Designing an antibody against an ArsC family protein

How can an antibody cover exposed hydrophobic side chains while satisfying the charges and backbone groups between them? That was the problem posed by this site on an ArsC family protein from Pseudomonadota, where a C-terminal helix mixes leucines with glutamates and a neighbouring loop presents aspartates. All structures and binding outcomes described here were computed, and none was measured.

Target sequence: MFKLYGIKNCNTVKKSVDWLHSKKIDFEFMDVKKVSLDVVLLKQWVNDLPDGYSWETLVNRSGTTWRKLDDEQKKQADTQSGSFNLIIEKPSIMKRPVITKENHILTIGFNELIFSERLL

Starting antibody Fv: VH: EVQLQQSGAELVKPGASVKLSCTASGFNIKYYATHWVKQRPEQGLEWIGRINARLSITKYDPKFQGKATITADTSSNTAYLQLSSLTSEDTAVYYCARLLIEAYWGQGTTLTVSS VL: DIVLTQSQKFMSTSVGDRVSVTCKASQNIRNHLAWYQQKPGQSPKALIYSASTRQSGVPDRFTGSGSGTDFTLTISNVQSEDLAEYFCQQAYIILLTFGGGTKLEIK

This is the structural model for those sequences.
């Protein structure tokens, strides 16, 4: 069973959900504002990542949530543990959606070619 | 460095089966589908199928249903193409490839089916 | 099946010229098109994916353009080593298909 971690009313999440529906792929939606992420899950996510991803990939450094952080908060993202704490405290800072199977990341964000590569 | 290393050339008799291999380095085949492509001189490139090794899902061009069987072993980072009931029409170069995004091709395996 | 048509089977050009190889899809495939180069006796080599994104290590004289049904690979400042056959490939559906190829000769 795929799990899709995201925020409702996010355009990228909507595109991902529409794609999954068009391929008739079952998934559980995990609203990160309602379902608390924890360090154990985040460590499991980064333990076996697809090529091109790292723990740094999970933090959206281009969005409004990042821009509103003060300098001390931004420095937290210089480490894995600091980044996990930021994501837990401010889930909207995480890139979305994150699609997993068996608690391992398959995709971060929306890309139709990557989705076809890893979800089909 | 991304590489796909294929097994060596095969000379086989009609009616036999053959199993070709493709070992990846520089990436993990559980995150990138392995495709197989047939090339004959005048026929161009023909897609045979692919395997998603993480999900254990295979897809085939209908023309190769029953002819080709694609498998993978993630512990050895190796994909396989088995061809059954060989005829002269199966004489070709067979490529494995990672496609769709940045693409990488193996060096090809020449299969000759001859009496 | 999505059919890709490369209407020019052969093209001839000279070093320094600009040449364009065309590919037409039988249906809208958005930007899900790749270009490959195959030199005599060699395996295919990737040039372009997503219609216009150059693969790492590919010279910038190779440019991809187009979307929907009409796609073009442009080679500017053609070099003698560009003697090859060029194929398009669609990635819009899982059942991948290739164009018939265009052989480029250098005079």
């Amino acid at each position: 069973m795929f799990k899709l971690y995201g925020i409702k009313n996010c355009n990228t999440v909507k595109k991902s959900v529409d794609w999954l529906h068009s391929k008739k792929i079952d998934f559980e939606f995990m609203d990160v504002k309602k379902v608390s992420l924890d360090v154990v899950l985040l460590k499991q996510w980064v333990n076996d990542l697809p090529d091109g991803y790292s723990w740094e990939t999970l933090v959206n450094r281009s969005g409004t949530t990042w821009r509103k952080l003060d300098d001390e908060q931004k420095k937290q993202a210089d480490t894995q543990s600091g980044s996990f704490n930021l994501i837990i405290e401010k889930p909207s800072i995480m890139k979305r959606p994150v699609i997993t199977k068996e608690n391992h990341i398959l995709t971060i964000g929306f890309n139709e070619l990557i989705f076809s590569e890893r979800l089909l | 460095e991304v590489q796909l290393q294929q097994s060596g050339a095969e000379l086989v008799k009609p009616g036999a089966s053959v199993k070709l291999s493709c070992t990846a380095s520089g990436f993990n085949i559980k995150y990138y589908a392995t495709h197989w492509v047939k090339q004959r001189p005048e026929q161009g490139l023909e897609w045979i199928g692919r395997i998603n090794a993480r999900l254990s899902i295979t897809k085939y061009d209908p023309k190769f249903q029953g002819k080709a069987t694609i498998t993978a072993d993630t512990s050895s980072n190796t994909a396989y193409l088995q061809l059954s009931s060989l005829t002269s029409e199966d004489t070709a170069v067979y490529y494995c490839a990672r496609l769709l995004i940045e693409a990488y091709w193996g060096q090809g395996t020449t299969l000759t089916v001859s009496s | 099946d999505i059919v890709l048509t490369q209407s020019q089977k052969f093209m001839s050009t000279s070093v320094g010229d600009r040449v364009s190889v065309t590919c037409k899809a039988s249906q809208n495939i958005r930007n899900h098109l790749a270009w490959y180069q195959q030199k005599p006796g060699q395996s295919p080599k990737a040039l372009i994916y997503s219609a216009s994104t150059r693969q790492s290590g590919v010279p910038d004289r190779f440019t991809g353009s187009g979307s929907g049904t009409d796609f073009t690979l442009t080679i500017s400042n053609v070099q003698s080593e560009d003697l090859a056959e060029y194929f398009c490939q669609q990635a819009y559906i899982i059942l991948l298909t290739f164009g018939g190829g265009t052989k480029l000769e250098i005079k």

Numbering is sequential along each chain. Antibody residues are labelled heavy or light, and all others belong to the target.

In the starting model, the first heavy loop reached from the target's acidic loop, D48 to D51, across to its helix. The second surrounded the target's last residues, L119 and L120. The third lay against the helix, while the light chain met target E112, L113 and L120.

1. Heavy R54S/light I94G scored level with the starting design in silico. Heavy R54, in the second loop, had only brushed target K101, H104 and L106, while light I94, in the third loop, had rested against L120. Neither smaller replacement kept a steady contact, but heavy N52 gained a hydrogen bond to the target's R118 backbone, perhaps offsetting the loss. The starting design remained the running best.

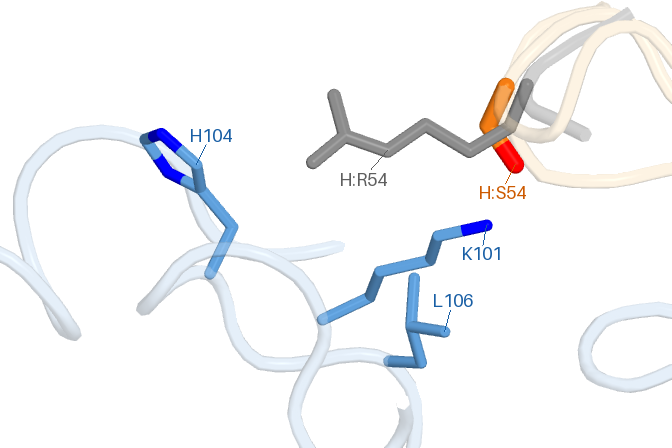
Heavy R54S near target K101, H104 and L106, with the old side chain gray, the new one orange and target residues blue. In every panel, a dashed line is a polar contact in that particular model; the text goes by what most predictions agree on, which may be fewer bonds.

2. Heavy N28K left predicted binding essentially unchanged and was not kept. This first-loop asparagine had grazed target D51, and lysine grazed both D48 and D51 without forming a salt bridge. Merely bringing a positive charge near the acidic loop seemed insufficient.

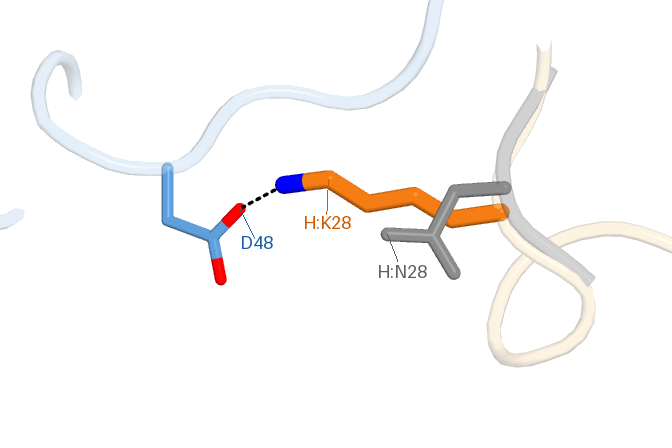
Heavy N28K with target D48.

3. Heavy N28I/N52K was a far poorer predicted binder than the running best. Heavy N28 had been peripheral, but heavy N52, in the second loop, had nestled against target L120 and hydrogen-bonded to its backbone. The variant could not be placed reliably on the target, so its contacts were unknown, and this pair alone could not show which mutation was responsible.

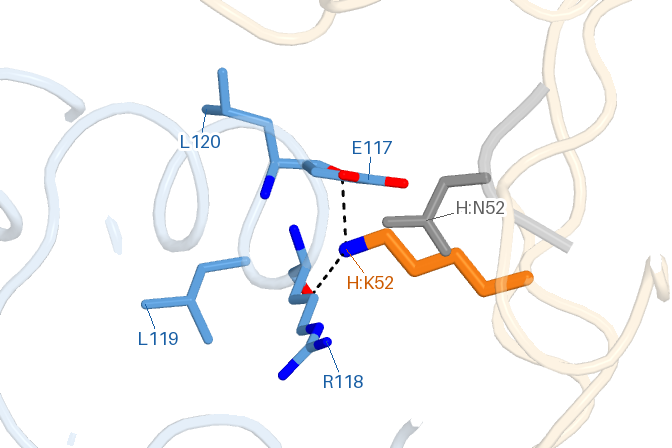
Heavy N52K with target E117, R118, L119 and L120.

4. Heavy N52V, made alone, was predicted to impair binding severely. Again, no trustworthy arrangement of the complex emerged. Valine is close to asparagine in size, but its branched side chain cannot form hydrogen bonds. Together with the lysine variant, this suggested that the position needed a compact polar group to meet the target's terminal backbone.

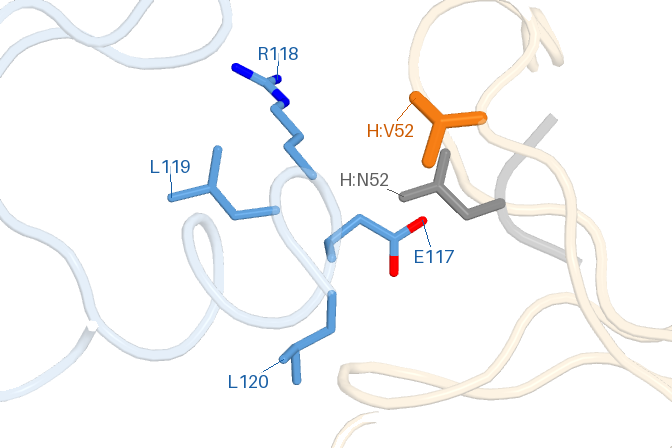
Heavy N52V beside target residues E117 to L120.

5. Light R30K outperformed the starting design in silico and became the running best. In the first light loop, both arginine and lysine formed a salt bridge with target E112, and elsewhere heavy L100 gained contact with target S116. Lysine's smaller charged group may have let the helix settle differently while preserving the charge pair.

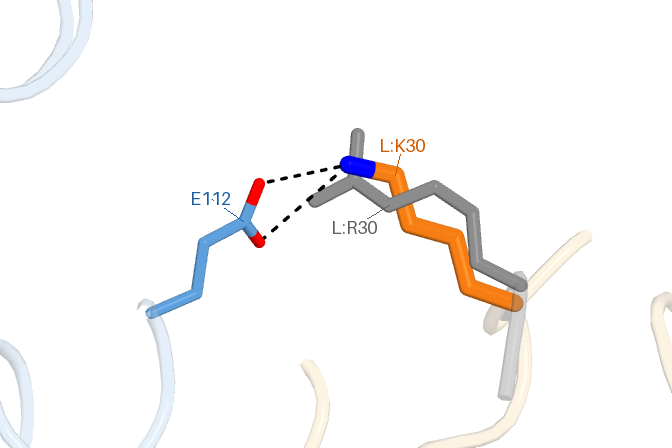
Light R30K with target E112.

6. Heavy Y31R made no appreciable difference to predicted binding and was set aside. The first-loop tyrosine had hydrogen-bonded to target D48, lain against L49 and P50, and bonded to R118 through its own backbone. Arginine instead formed salt bridges with D48 and D51 and a hydrogen bond to the L49 backbone. Heavy Y32 gained a bond to D51, but heavy K30 lost its bridge to D48, so the exchange appeared roughly even.

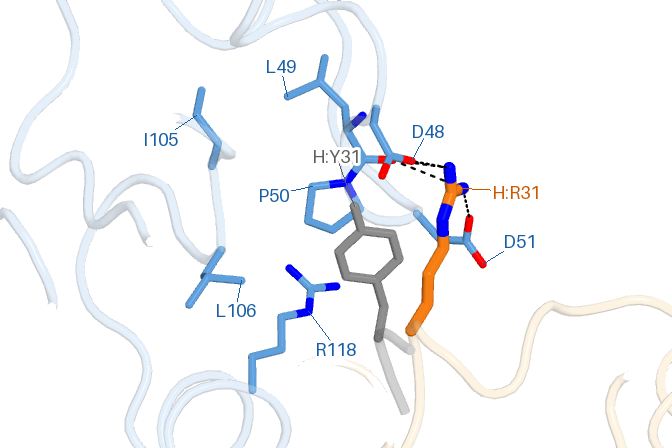
Heavy Y31R with target D48, L49, P50, D51 and R118.

7. Heavy L99F scored below the running best in silico. The third-loop leucine had only skimmed target E117, and phenylalanine found no lasting contact. Heavy L100 lost target S116 and gained L113 and I114, while heavy N52 replaced heavy R50 in bonding to the E117 backbone. The bulky ring may have disturbed its neighbours without contributing anything itself.

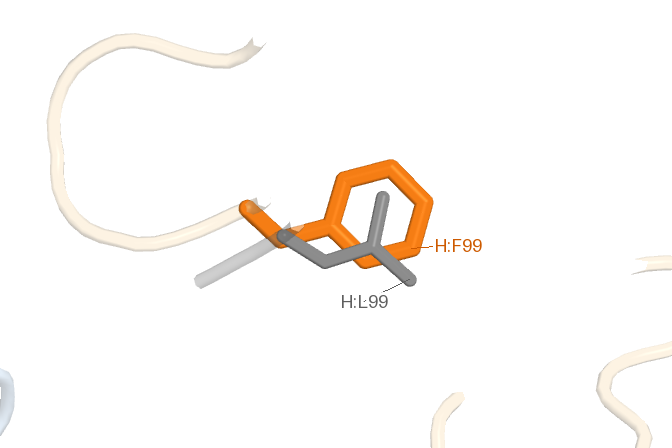
Heavy L99F, with no target residue close enough to be drawn.

8. Heavy F27L/L100I was predicted to impair binding. Heavy position 27, in the first loop, stayed at the fringe of target D51. Heavy L100 had lain against S116 and E117, whereas isoleucine met L113, and heavy R50 lost its bond to the E117 backbone. Branching nearer the backbone may have fitted this helix less well, though neither mutation was tested alone.

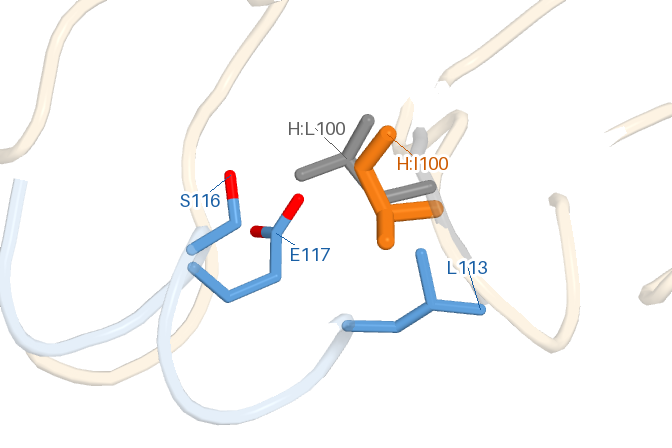
Heavy L100I with target L113, S116 and E117.

9. Light K30V gave a poorer predicted binder. Valine could not replace the salt bridge to target E112. Heavy R50 also lost its bonds to the S116 and E117 backbone, and heavy L100 lost touch with S116. New hydrogen bonds from light H32 to E112 and from the heavy N28 backbone to D51 apparently did not compensate, suggesting that the positive charge mattered.

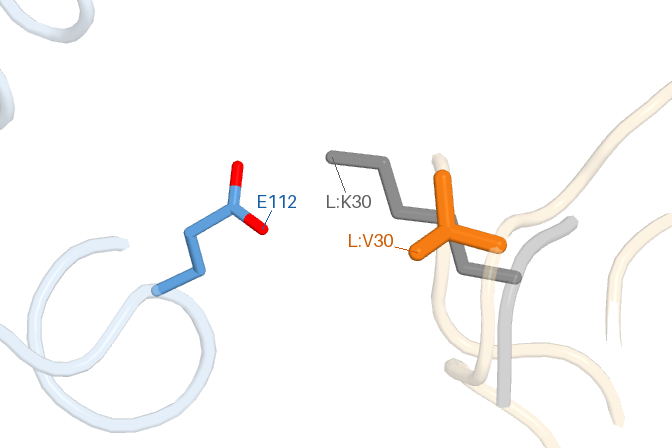
Light K30V with target E112.

10. Heavy L55F underperformed the running best by a wide margin in silico. This second-loop leucine had sat among target F2, K101 and L119, but phenylalanine yielded no dependable model of the complex. Since both side chains are hydrophobic, the likely problem was fitting a larger, rigid ring into that space.

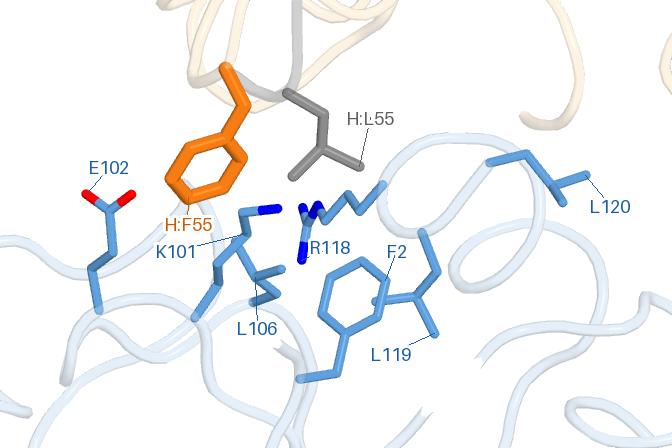
Heavy L55F among target residues including F2, K101, L106 and L119.

11. Heavy Y32F/L99P scored far below the running best in silico. Heavy Y32, in the first loop, had leaned on target D51 and E117, and phenylalanine kept only D51. Proline lost leucine's marginal contact with E117. Hydrogen bonds rearranged around E117, while heavy N52 lost its packing against L120 and heavy L100 against S116. Proline may have distorted the third loop, but its effect could not be separated from that of the missing hydroxyl.

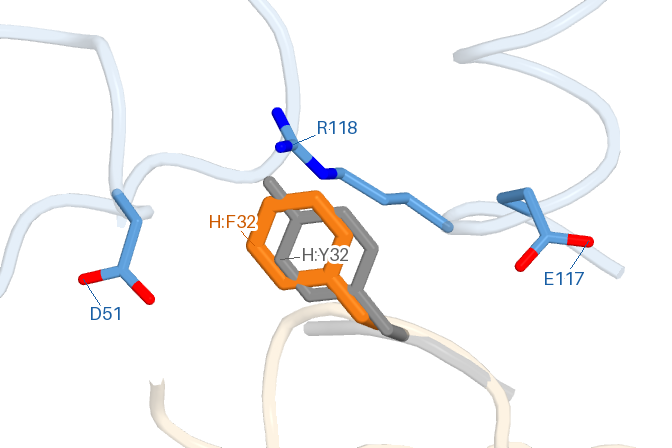
Heavy Y32F with target D51, E117 and R118.

12. With heavy I57L, predicted binding stayed about the same, and the running best was retained. Both isomers rested against target L120 from the second loop, suggesting that this hydrophobic contact tolerated a change in branching.

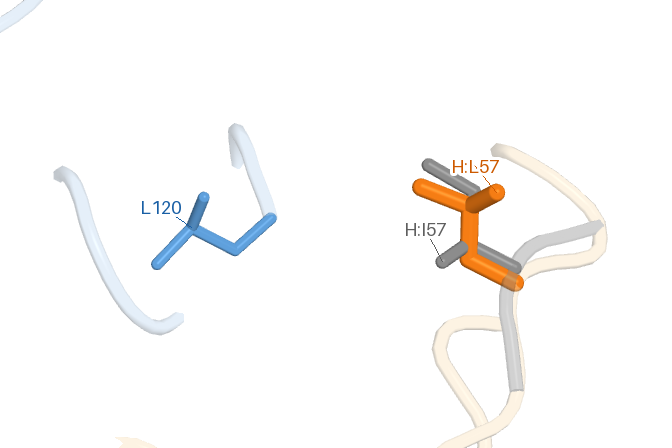
Heavy I57L with target L120.

13. Heavy Y31G/L55Y was a much poorer predicted binder. No reliable binding geometry was found. Glycine removed the side chain that had engaged target D48, L49 and P50, while tyrosine put a ring where leucine had met F2, K101 and L119. The result echoed heavy L55F, although either mutation could have contributed.

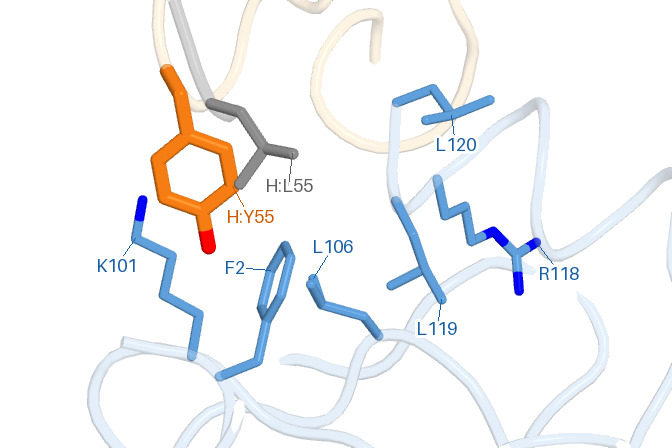
Heavy L55Y laid onto the earlier design's pose, with target residues including F2, K101 and L119.

14. Heavy K30N/A33L was predicted to impair binding greatly. In the first loop, asparagine gave up the salt bridge to target D48. Leucine kept alanine's backbone hydrogen bond to E117 and added packing there, but heavy R50 lost its bonds to the S116 and E117 backbone, and heavy I57 parted from L120. Lost charge, crowding or both could have been responsible.

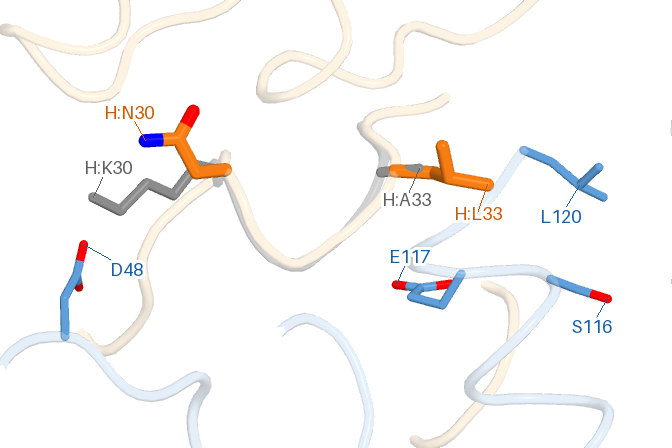
Heavy K30N/A33L with target D48, S116, E117 and L120.

15. Heavy Y31H/light Y92D was a better predicted binder and became the running best. Histidine kept tyrosine's hydrogen bonds to target D48 and its backbone bond to R118, and lay against D48 and P50 instead of L49 and P50. Heavy Y32 gained a bond to the D51 backbone and heavy R54 settled against L106, although heavy R50 lost its bond to the E117 backbone. In the third light loop, Y92 had made no consistent contact, and aspartate placed a negative charge near target E112, which would normally be repulsive. The contacts made histidine the more plausible source of the gain, but neither mutation was isolated.

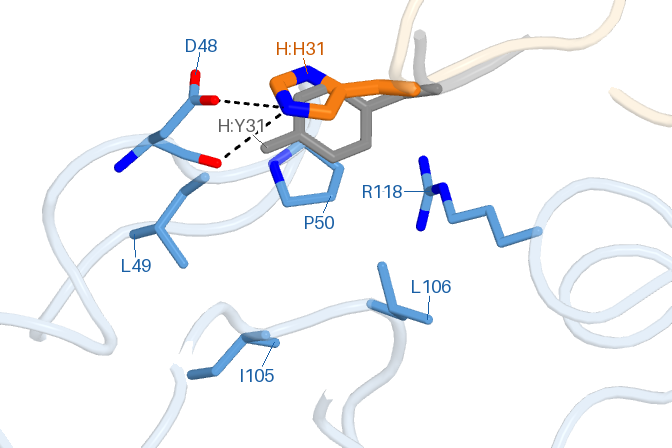
Heavy Y31H with target residues including D48, L49, P50 and R118.

The overall best design carried light R30K and heavy Y31H/light Y92D. It was a far better predicted binder than the start, with moderate confidence in its modelled interface.

Final sequence: VH: EVQLQQSGAELVKPGASVKLSCTASGFNIKHYATHWVKQRPEQGLEWIGRINARLSITKYDPKFQGKATITADTSSNTAYLQLSSLTSEDTAVYYCARLLIEAYWGQGTTLTVSS VL: DIVLTQSQKFMSTSVGDRVSVTCKASQNIKNHLAWYQQKPGQSPKALIYSASTRQSGVPDRFTGSGSGTDFTLTISNVQSEDLAEYFCQQADIILLTFGGGTKLEIK

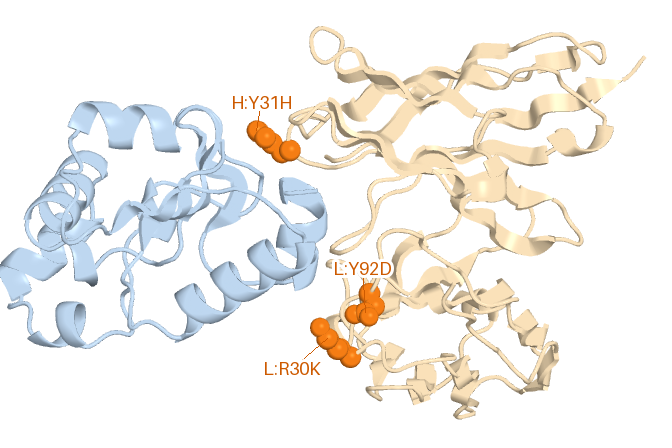
The whole final complex, with the target pale blue, the antibody pale orange and side chains that differ from the start as orange spheres.

For this target, the predictions favored positive charges paired with acids on both sides of the site: heavy K30 with target D48, and light K30 with target E112, where lysine outperformed arginine and valine. They favored a hydrogen-bonding side chain at heavy 31, with histidine in the best design, and a compact asparagine at heavy 52 against the terminal backbone. Aliphatic side chains supplied much of the packing, with leucine at heavy 55, isoleucine or leucine at heavy 57, and heavy L100 and I101 along the helix. Heavy R50 and R98 added bonds to the target backbone and a salt bridge to D51, respectively, but were never varied.

The predictions argued against aromatic rings at heavy 55 or 99, valine at heavy 52 and loss of the charge at light 30. Evidence against proline at heavy 99, isoleucine at heavy 100, phenylalanine at heavy 32 and extra bulk at heavy 33 was less certain, because it came only from paired mutations.